The starting design is a helical minibinder of 68 residues that lies against its target, a PTS EIIA type-1 domain-containing protein from Actinomycetes, mainly through its second and third helices.

Target sequence: MEETAEASPATAAPKGEPVGLVKPVLGHIVTLEEVPDPVFSGRVMGDGFAVIPTDGTFRAPVAGKLMLVAKTLHAYAIKADNGAEVLVHIGIDTVKLKGEGFIGLRDQGDRVEVGDPIVQVDMAAVTPQVPSMATPVLVTNSKKFAVSAVDLGATDGEPVVTVTPK

Starting binder sequence: QKTLEELKKEFVKYLEEKVKEYKKEDPEYAKQPDKRMLRYFSDFEFRFSPEERKMLGPFFKELIDKIQ

Here is the predicted structure of the unmutated complex.
């Protein structure tokens, strides 16, 4: 009996290597300056990009360890294999929904690969309750990591930015 | 309308109470600066309006810089 199983490629960058961040959700890429919240647009939480979503499946933008899933499910953070700490913040003021309209699909501590679903959002229910669904993707330890210029034309699955240890 | 100093005092008091909650939930909380920063941000967003967050932004930045 022959069994042909294609193992999922474990794409783990060695420490010190650059990693790419892809869109965590279908949608169009904007700069942080376009996010309607001065904490994000002022880069208080770090450098990166944002996505204006067209669907409600929020995924891993980078491979690594899911180091935090917010209790209210509005944000999650991944420790990439090169040590970059990547936050995905779903929409603006979404913490105030207290998890209503959000379904967690992965547990804190899980290993994730690029594109793995993390949170499912009922966009029809959530979108009217918040000022914006603009979704920042930030490197929160940006003192230790350089973030490249944003590729506004990146397609699904392509890196929007590259994150390099300083 | 509250002054910046009143807002700072409210934020510090709120965070002190939230830290007590987090330490009960996870005794190792204080040793996890990445989680502390993200929880401070969630607490900041939950407690304050967009206008208040704009006023507090530099103060919040100072707090999270000390964590890192």
């Amino acid at each position: 009996m022959e069994e042909t199983a294609e193992a999922s490629p474990a794409t783990a960058a060695p420490k010190g290597e650059p990693v790419g961040l892809v869109k965590p959700v279908l949608g169009h890429i904007v700069t942080l300056e376009e996010v309607p919240d001065p904490v994000f647009s002022g880069r208080v939480m770090g450098d990166g990009f944002a996505v204006i979503p067209t669907d409600g499946t929020f995924r891993a933008p980078v491979a690594g360890k899911l180091m935090l899933v917010a209790k209210t499910l509005h944000a999650y953070a991944i420790k990439a294999d090169n040590g970059a700490e990547v936050l995905v913040h779903i929409g603006i003021d979404t913490v105030k929904l207290k998890g209503e309209g959000f379904i967690g699909l992965r547990d804190q501590g899980d290993r994730v690969e690029v594109g793995d679903p993390i949170v499912q959002v009922d966009m029809a229910a959530v979108t009217p309750q918040v000022p914006s669904m603009a979704t920042p993707v930030l490197v929160t330890n940006s003192k230790k990591f350089a973030v490249s210029a944003v590729d506004l034309g990146a397609t699904d699955g392509e890196p929007v930015v590259t994150v390099t240890p300083k | 309308q509250k002054t910046l100093e009143e807002l700072k005092k409210e934020f510090v008091k709120y965070l002190e109470e939230k830290v007590k909650e987090y330490k009960k939930e996870d005794p190792e909380y204080a040793k996890q600066p990445d989680k502390r920063m993200l929880r401070y941000f969630s607490d900041f967003e939950f407690r304050f309006s967009p206008e208040e967050r704009k006023m507090l932004g530099p103060f919040f930045k100072e707090l999270i810089d000390k964590i890192q």

On helix 2, the binder's F41 sits among target V39, F40, M45 and H89, its E45 hydrogen-bonds to target H89, and its F46 rests on target V95, K96 and K98. On helix 3, the binder's R53 forms salt bridges with target D37 and D93, while its F60 covers target V44 and M45. Helix 1 adds a salt bridge from binder E25 to target K71. Every structure and every verdict on binding here comes from computation, not measurement. Each trial edits the reference, the best design so far.

What happens with E to R at position 45, where the binder's glutamate hydrogen-bonds to target H89 but lies near the like charge of target D37? Predicted binding is much weaker. The variant cannot be placed reliably, so its contacts are unknown, but a long, positive side chain may be a poor partner for the histidine.

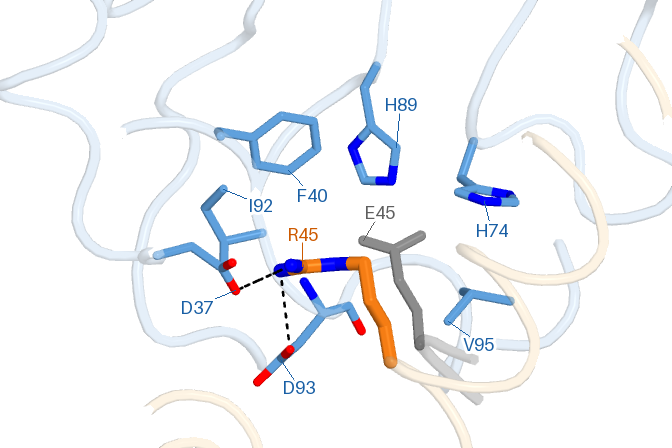
E to R at position 45 near target D37, H89 and D93, with the old side chain gray, the new one orange and target residues blue. Only one of the repeated predictions is pictured each time, with dashes for its possible hydrogen bonds; the text goes by what most predictions agree on, which may be fewer bonds.

Binder D65, on helix 3, forms a salt bridge with target K143; what does D to E at position 65 do? The modelled interaction is essentially unchanged, and the edit is not kept. Glutamate retains the bridge and lies against the lysine, suggesting that either length of acid serves.

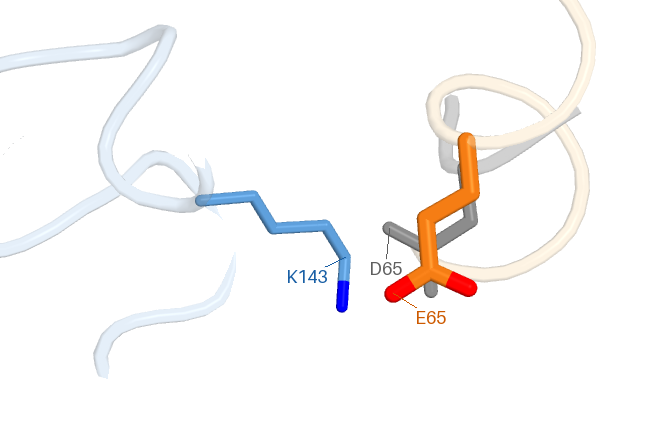
D to E at position 65, beside target K143.

How does P to I at position 50 fare, given that this helix 3 proline only grazes target D93? Predicted binding is much stronger, and this design becomes the reference. Isoleucine just brushes target P36, I92 and D93. Elsewhere, binder R39 no longer sits near the like charge of target K71, and binder D65 loses its salt bridge. These contacts hardly explain so large a gain; replacing proline may help the start of the helix settle.

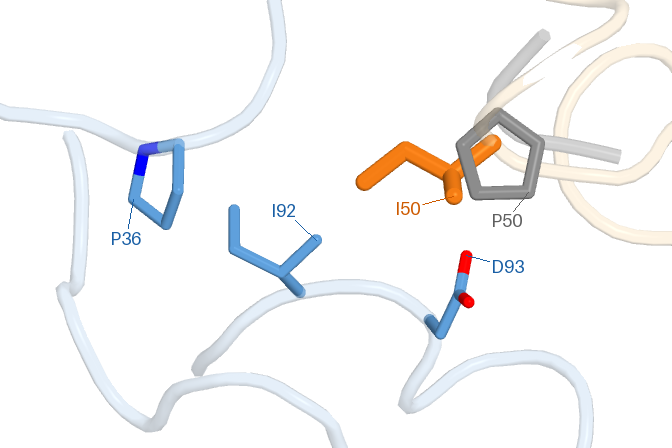
P to I at position 50, with target P36, I92 and D93.

Binder R53 bridges target D37 and D93 while lying near the positive target K96; what follows from R to Y at position 53? The modelled interaction gets far weaker. No dependable arrangement of the complex emerges, plausibly because a neutral ring cannot replace the charge that paired with both aspartates.

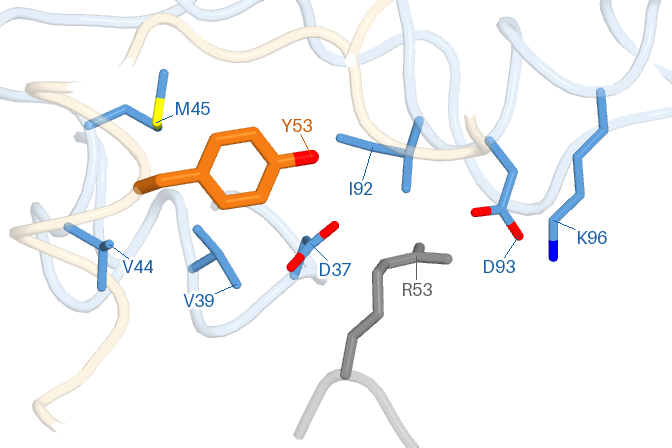
R to Y at position 53, laid onto the earlier design's pose, near target D37, D93 and K96.

What comes of S to E at position 49, a loop site in light contact with target K96? Predicted binding stays about level, so serine remains. Glutamate makes a salt bridge with that lysine but also approaches target D93, and the attraction and repulsion may cancel.

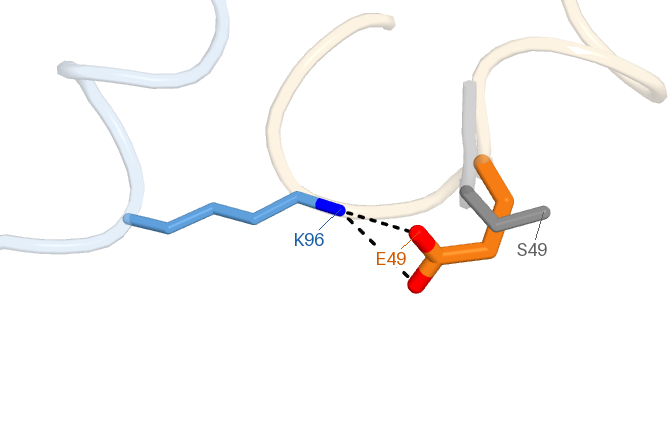
S to E at position 49, beside target K96.

In the reference, binder F41 nestles against target V39, F40 and M45; how does the design respond to F to V at position 41? Much weaker predicted binding results. Of those partners, valine keeps only the methionine, so it is probably too short to span this hydrophobic patch.

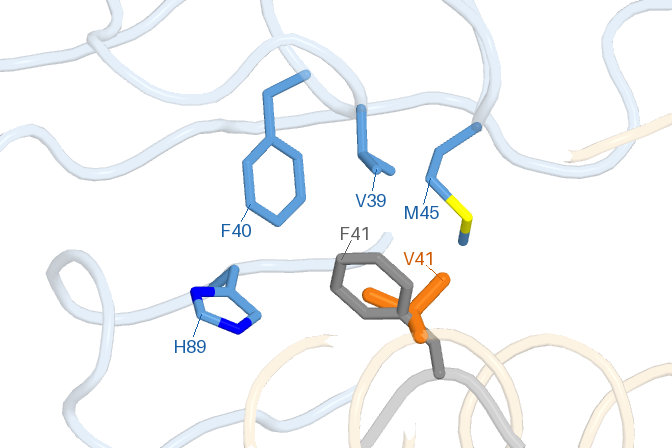
F to V at position 41, among target V39, F40, M45 and H89.

What about E to W at position 45, which puts a large aromatic group where glutamate bonds to target H89? The modelled interaction gets much weaker. Tryptophan lies on target V39 instead, and the binder shifts: its I50 meets target P38, while its D34 leaves target M67 and its F46 leaves target K98. The lost hydrogen bond and added bulk probably both contribute.

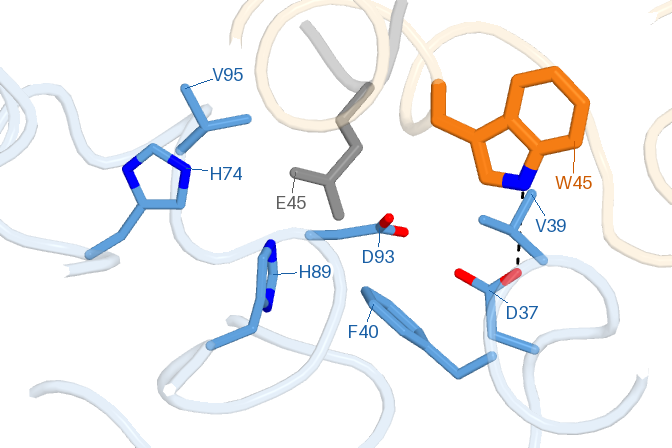
E to W at position 45, near target D37, V39 and H89.

What is the effect of R to E at position 53, reversing the charge that pairs with target D37 and D93? Predicted binding is far weaker. The model finds no trustworthy placement for the binder. An acid would probably repel both aspartates, and together with the tyrosine trial this points to a need for positive charge here.

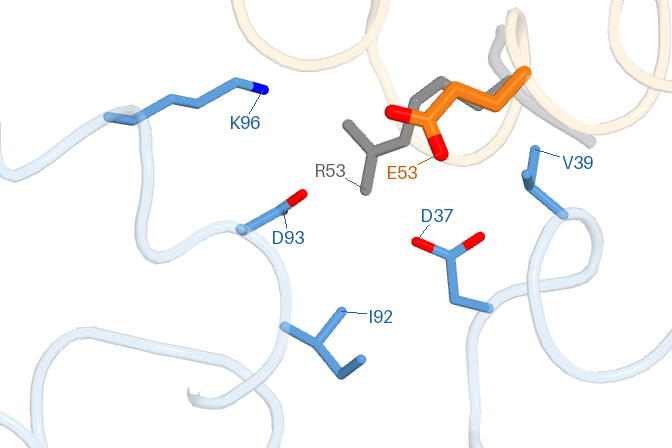
R to E at position 53, near target D37, D93 and K96.

How does E to F at position 45 turn out, with a plain ring replacing the hydrogen-bond partner of target H89? The modelled interaction gets weaker. Phenylalanine contacts target D37, V39 and F40, and binder R53 also reaches target V39, but this packing apparently does not repay the loss of the bond to histidine.

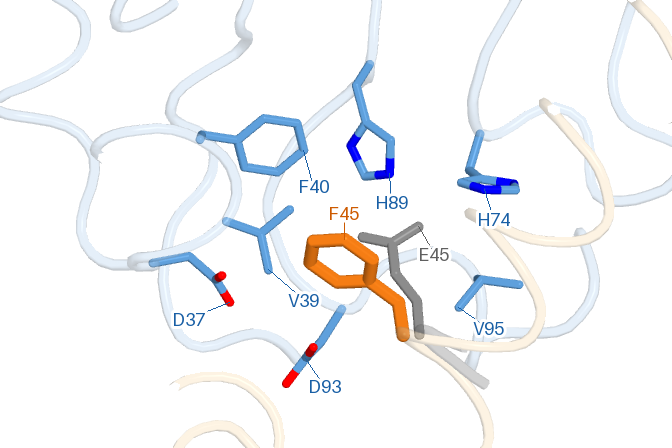
E to F at position 45, with target D37, V39, F40 and H89.

Binder K61, on helix 3, now only skims target V44; what does K to R at position 61 bring? Predicted binding is about the same, and the reference stands. Arginine lies against that valine and hydrogen-bonds to its backbone, binder F41 reaches target L87, and binder D65 regains its salt bridge. The arginine's closeness to the positive target K143 may offset these gains.

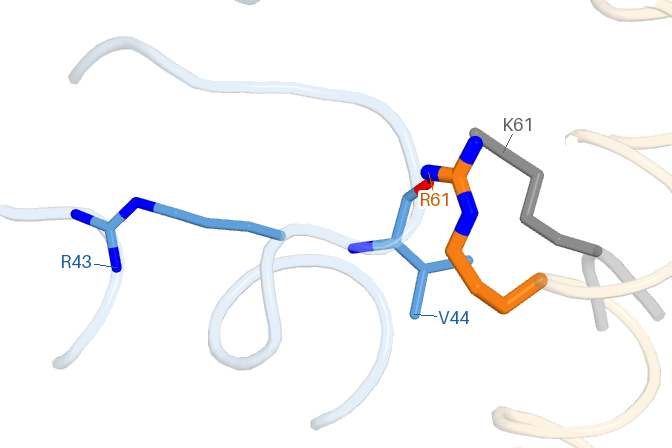
K to R at position 61, beside target R43 and V44.

What happens when F to W at position 46 enlarges the ring resting on target V95, K96 and K98? The modelled interaction gets far weaker. Tryptophan touches the same residues, and binder D34 gains contact with target E85, so the contacts do not explain the drop. The larger ring may simply fit less well.

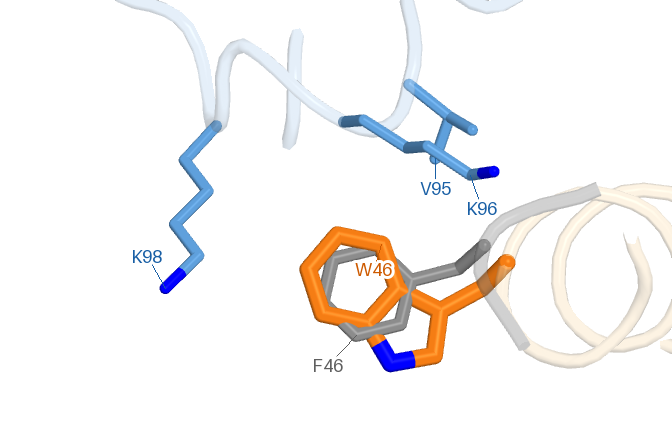
F to W at position 46, against target V95, K96 and K98.

And F to Y at position 60, which adds a hydroxyl to the ring covering target V44 and M45? Here predicted binding is weaker. Tyrosine keeps both partners, leaving the cause unclear, though a polar group may be costly to bury against this greasy surface.

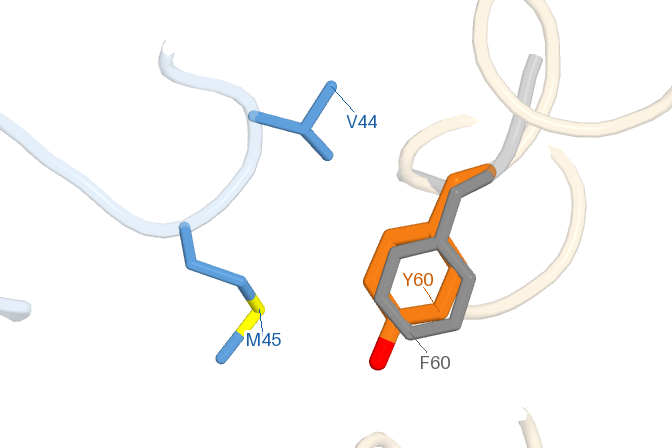
F to Y at position 60, against target V44 and M45.

Where does E to K at position 45 lead, trading the acid beside target H89 and D37 for a flexible amine? It leaves predicted binding much weaker. Lysine still hydrogen-bonds to the histidine and lies against both it and target F40. A hydrogen bond alone therefore seems insufficient, and the site probably prefers glutamate's carboxylate despite the acids nearby.

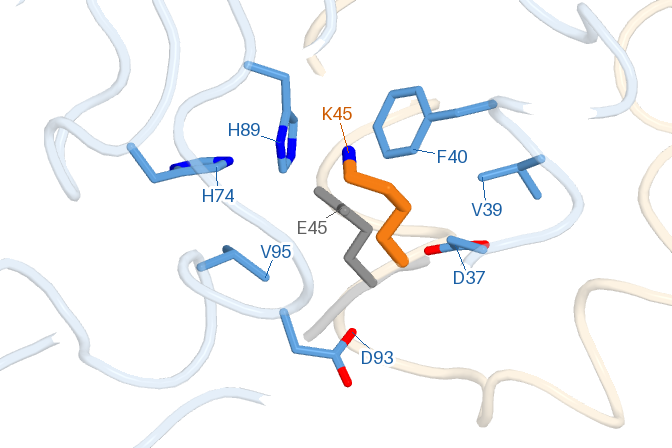
E to K at position 45, near target D37, F40 and H89.

What does K to N at position 61 do to a site that only lightly touches target V44? The modelled interaction gets weaker. Asparagine grazes the same valine, while binder E45 now meets target V95 and nears the like charge of target D93. The contacts give no clear cause, but since arginine is tolerated, length or positive charge may matter.

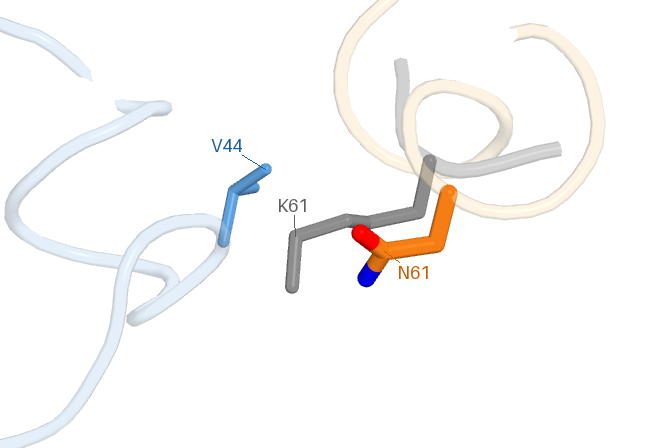
K to N at position 61, beside target V44.

Binder D34, on helix 2, leans on target M67 close to the negative target E85; how does D to T at position 34 fare? Predicted binding is much stronger, and the edit joins I50 in a new reference. Threonine hydrogen-bonds to target E85 and T140 and sits against the latter. Binder L38 gains target A75, and binder E45 packs less on target H89 but bonds to the backbone of target D93, nearing its charge. The likely key is that a repulsion gives way to hydrogen bonds.

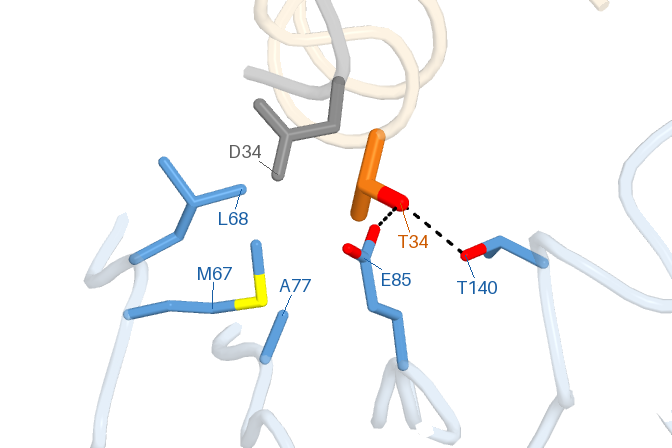
D to T at position 34, with target M67, E85 and T140.

What results from M to F at position 37, where the helix 2 methionine just brushes target M45 and T140? The modelled interaction gets weaker. The ring contacts target V39, M45, L87 and L138, but binder L38 loses target L87, binder F41 loses target M45, and binder E25 loses its salt bridge. The new ring seems to take surface from its own neighbours.

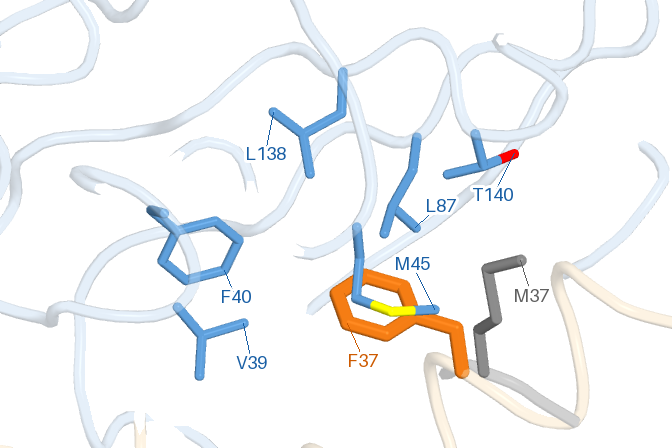
M to F at position 37, among target V39, M45, L87 and L138.

With binder T34 in place and the loop serine still grazing target K96, what does S to E at position 49 do? Predicted binding is far weaker. The salt bridge to the lysine forms again, but among other rearrangements binder I50 loses target P131 and binder K54 loses target P38. Helix 3 may sit less well as a result, which suggests that an edit's effect depends on the rest of the design.

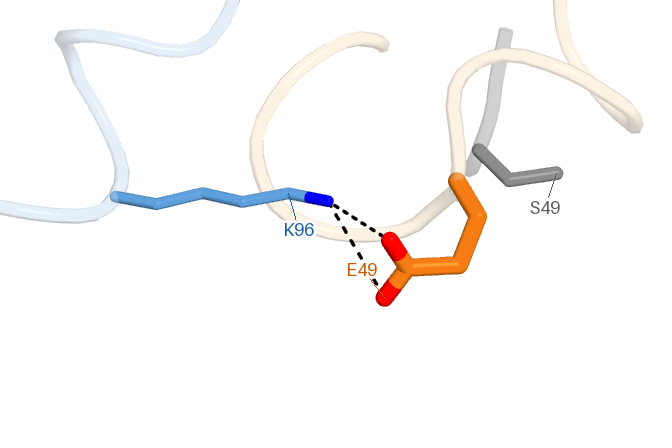
S to E at position 49, shown with target K96.

The best design overall carries P to I at position 50 and D to T at position 34. Its interface is modelled with confidence, and its predicted binding is much stronger than that of the starting design.

Final binder sequence: QKTLEELKKEFVKYLEEKVKEYKKEDPEYAKQPTKRMLRYFSDFEFRFSIEERKMLGPFFKELIDKIQ

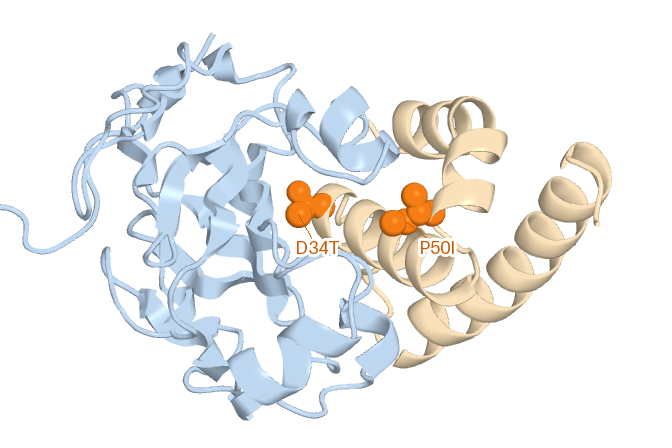
The whole final complex, with the target pale blue, the binder pale orange and the side chains that differ from the start as orange spheres.

For this target, the predictions favor a binder with well-matched polar groups: threonine at 34 for target E85 and T140, glutamate at 45 for target H89, and arginine at 53 for target D37 and D93. Around these, they favor phenylalanine at binder positions 41, 46 and 60 to cover nonpolar surface, and isoleucine over proline at 50. Lysine or arginine serves at 61, and either acid at 65, in the designs where they are compared.

The predictions disfavor positive or aromatic residues at binder position 45, loss of the positive charge at 53, aspartate at 34 and asparagine at 61. They also argue against shrinking 41, enlarging 46, adding a hydroxyl at 60 or putting a ring at 37. Glutamate at 49 is neutral at best, so a new contact is worth judging by what it does to the whole interface.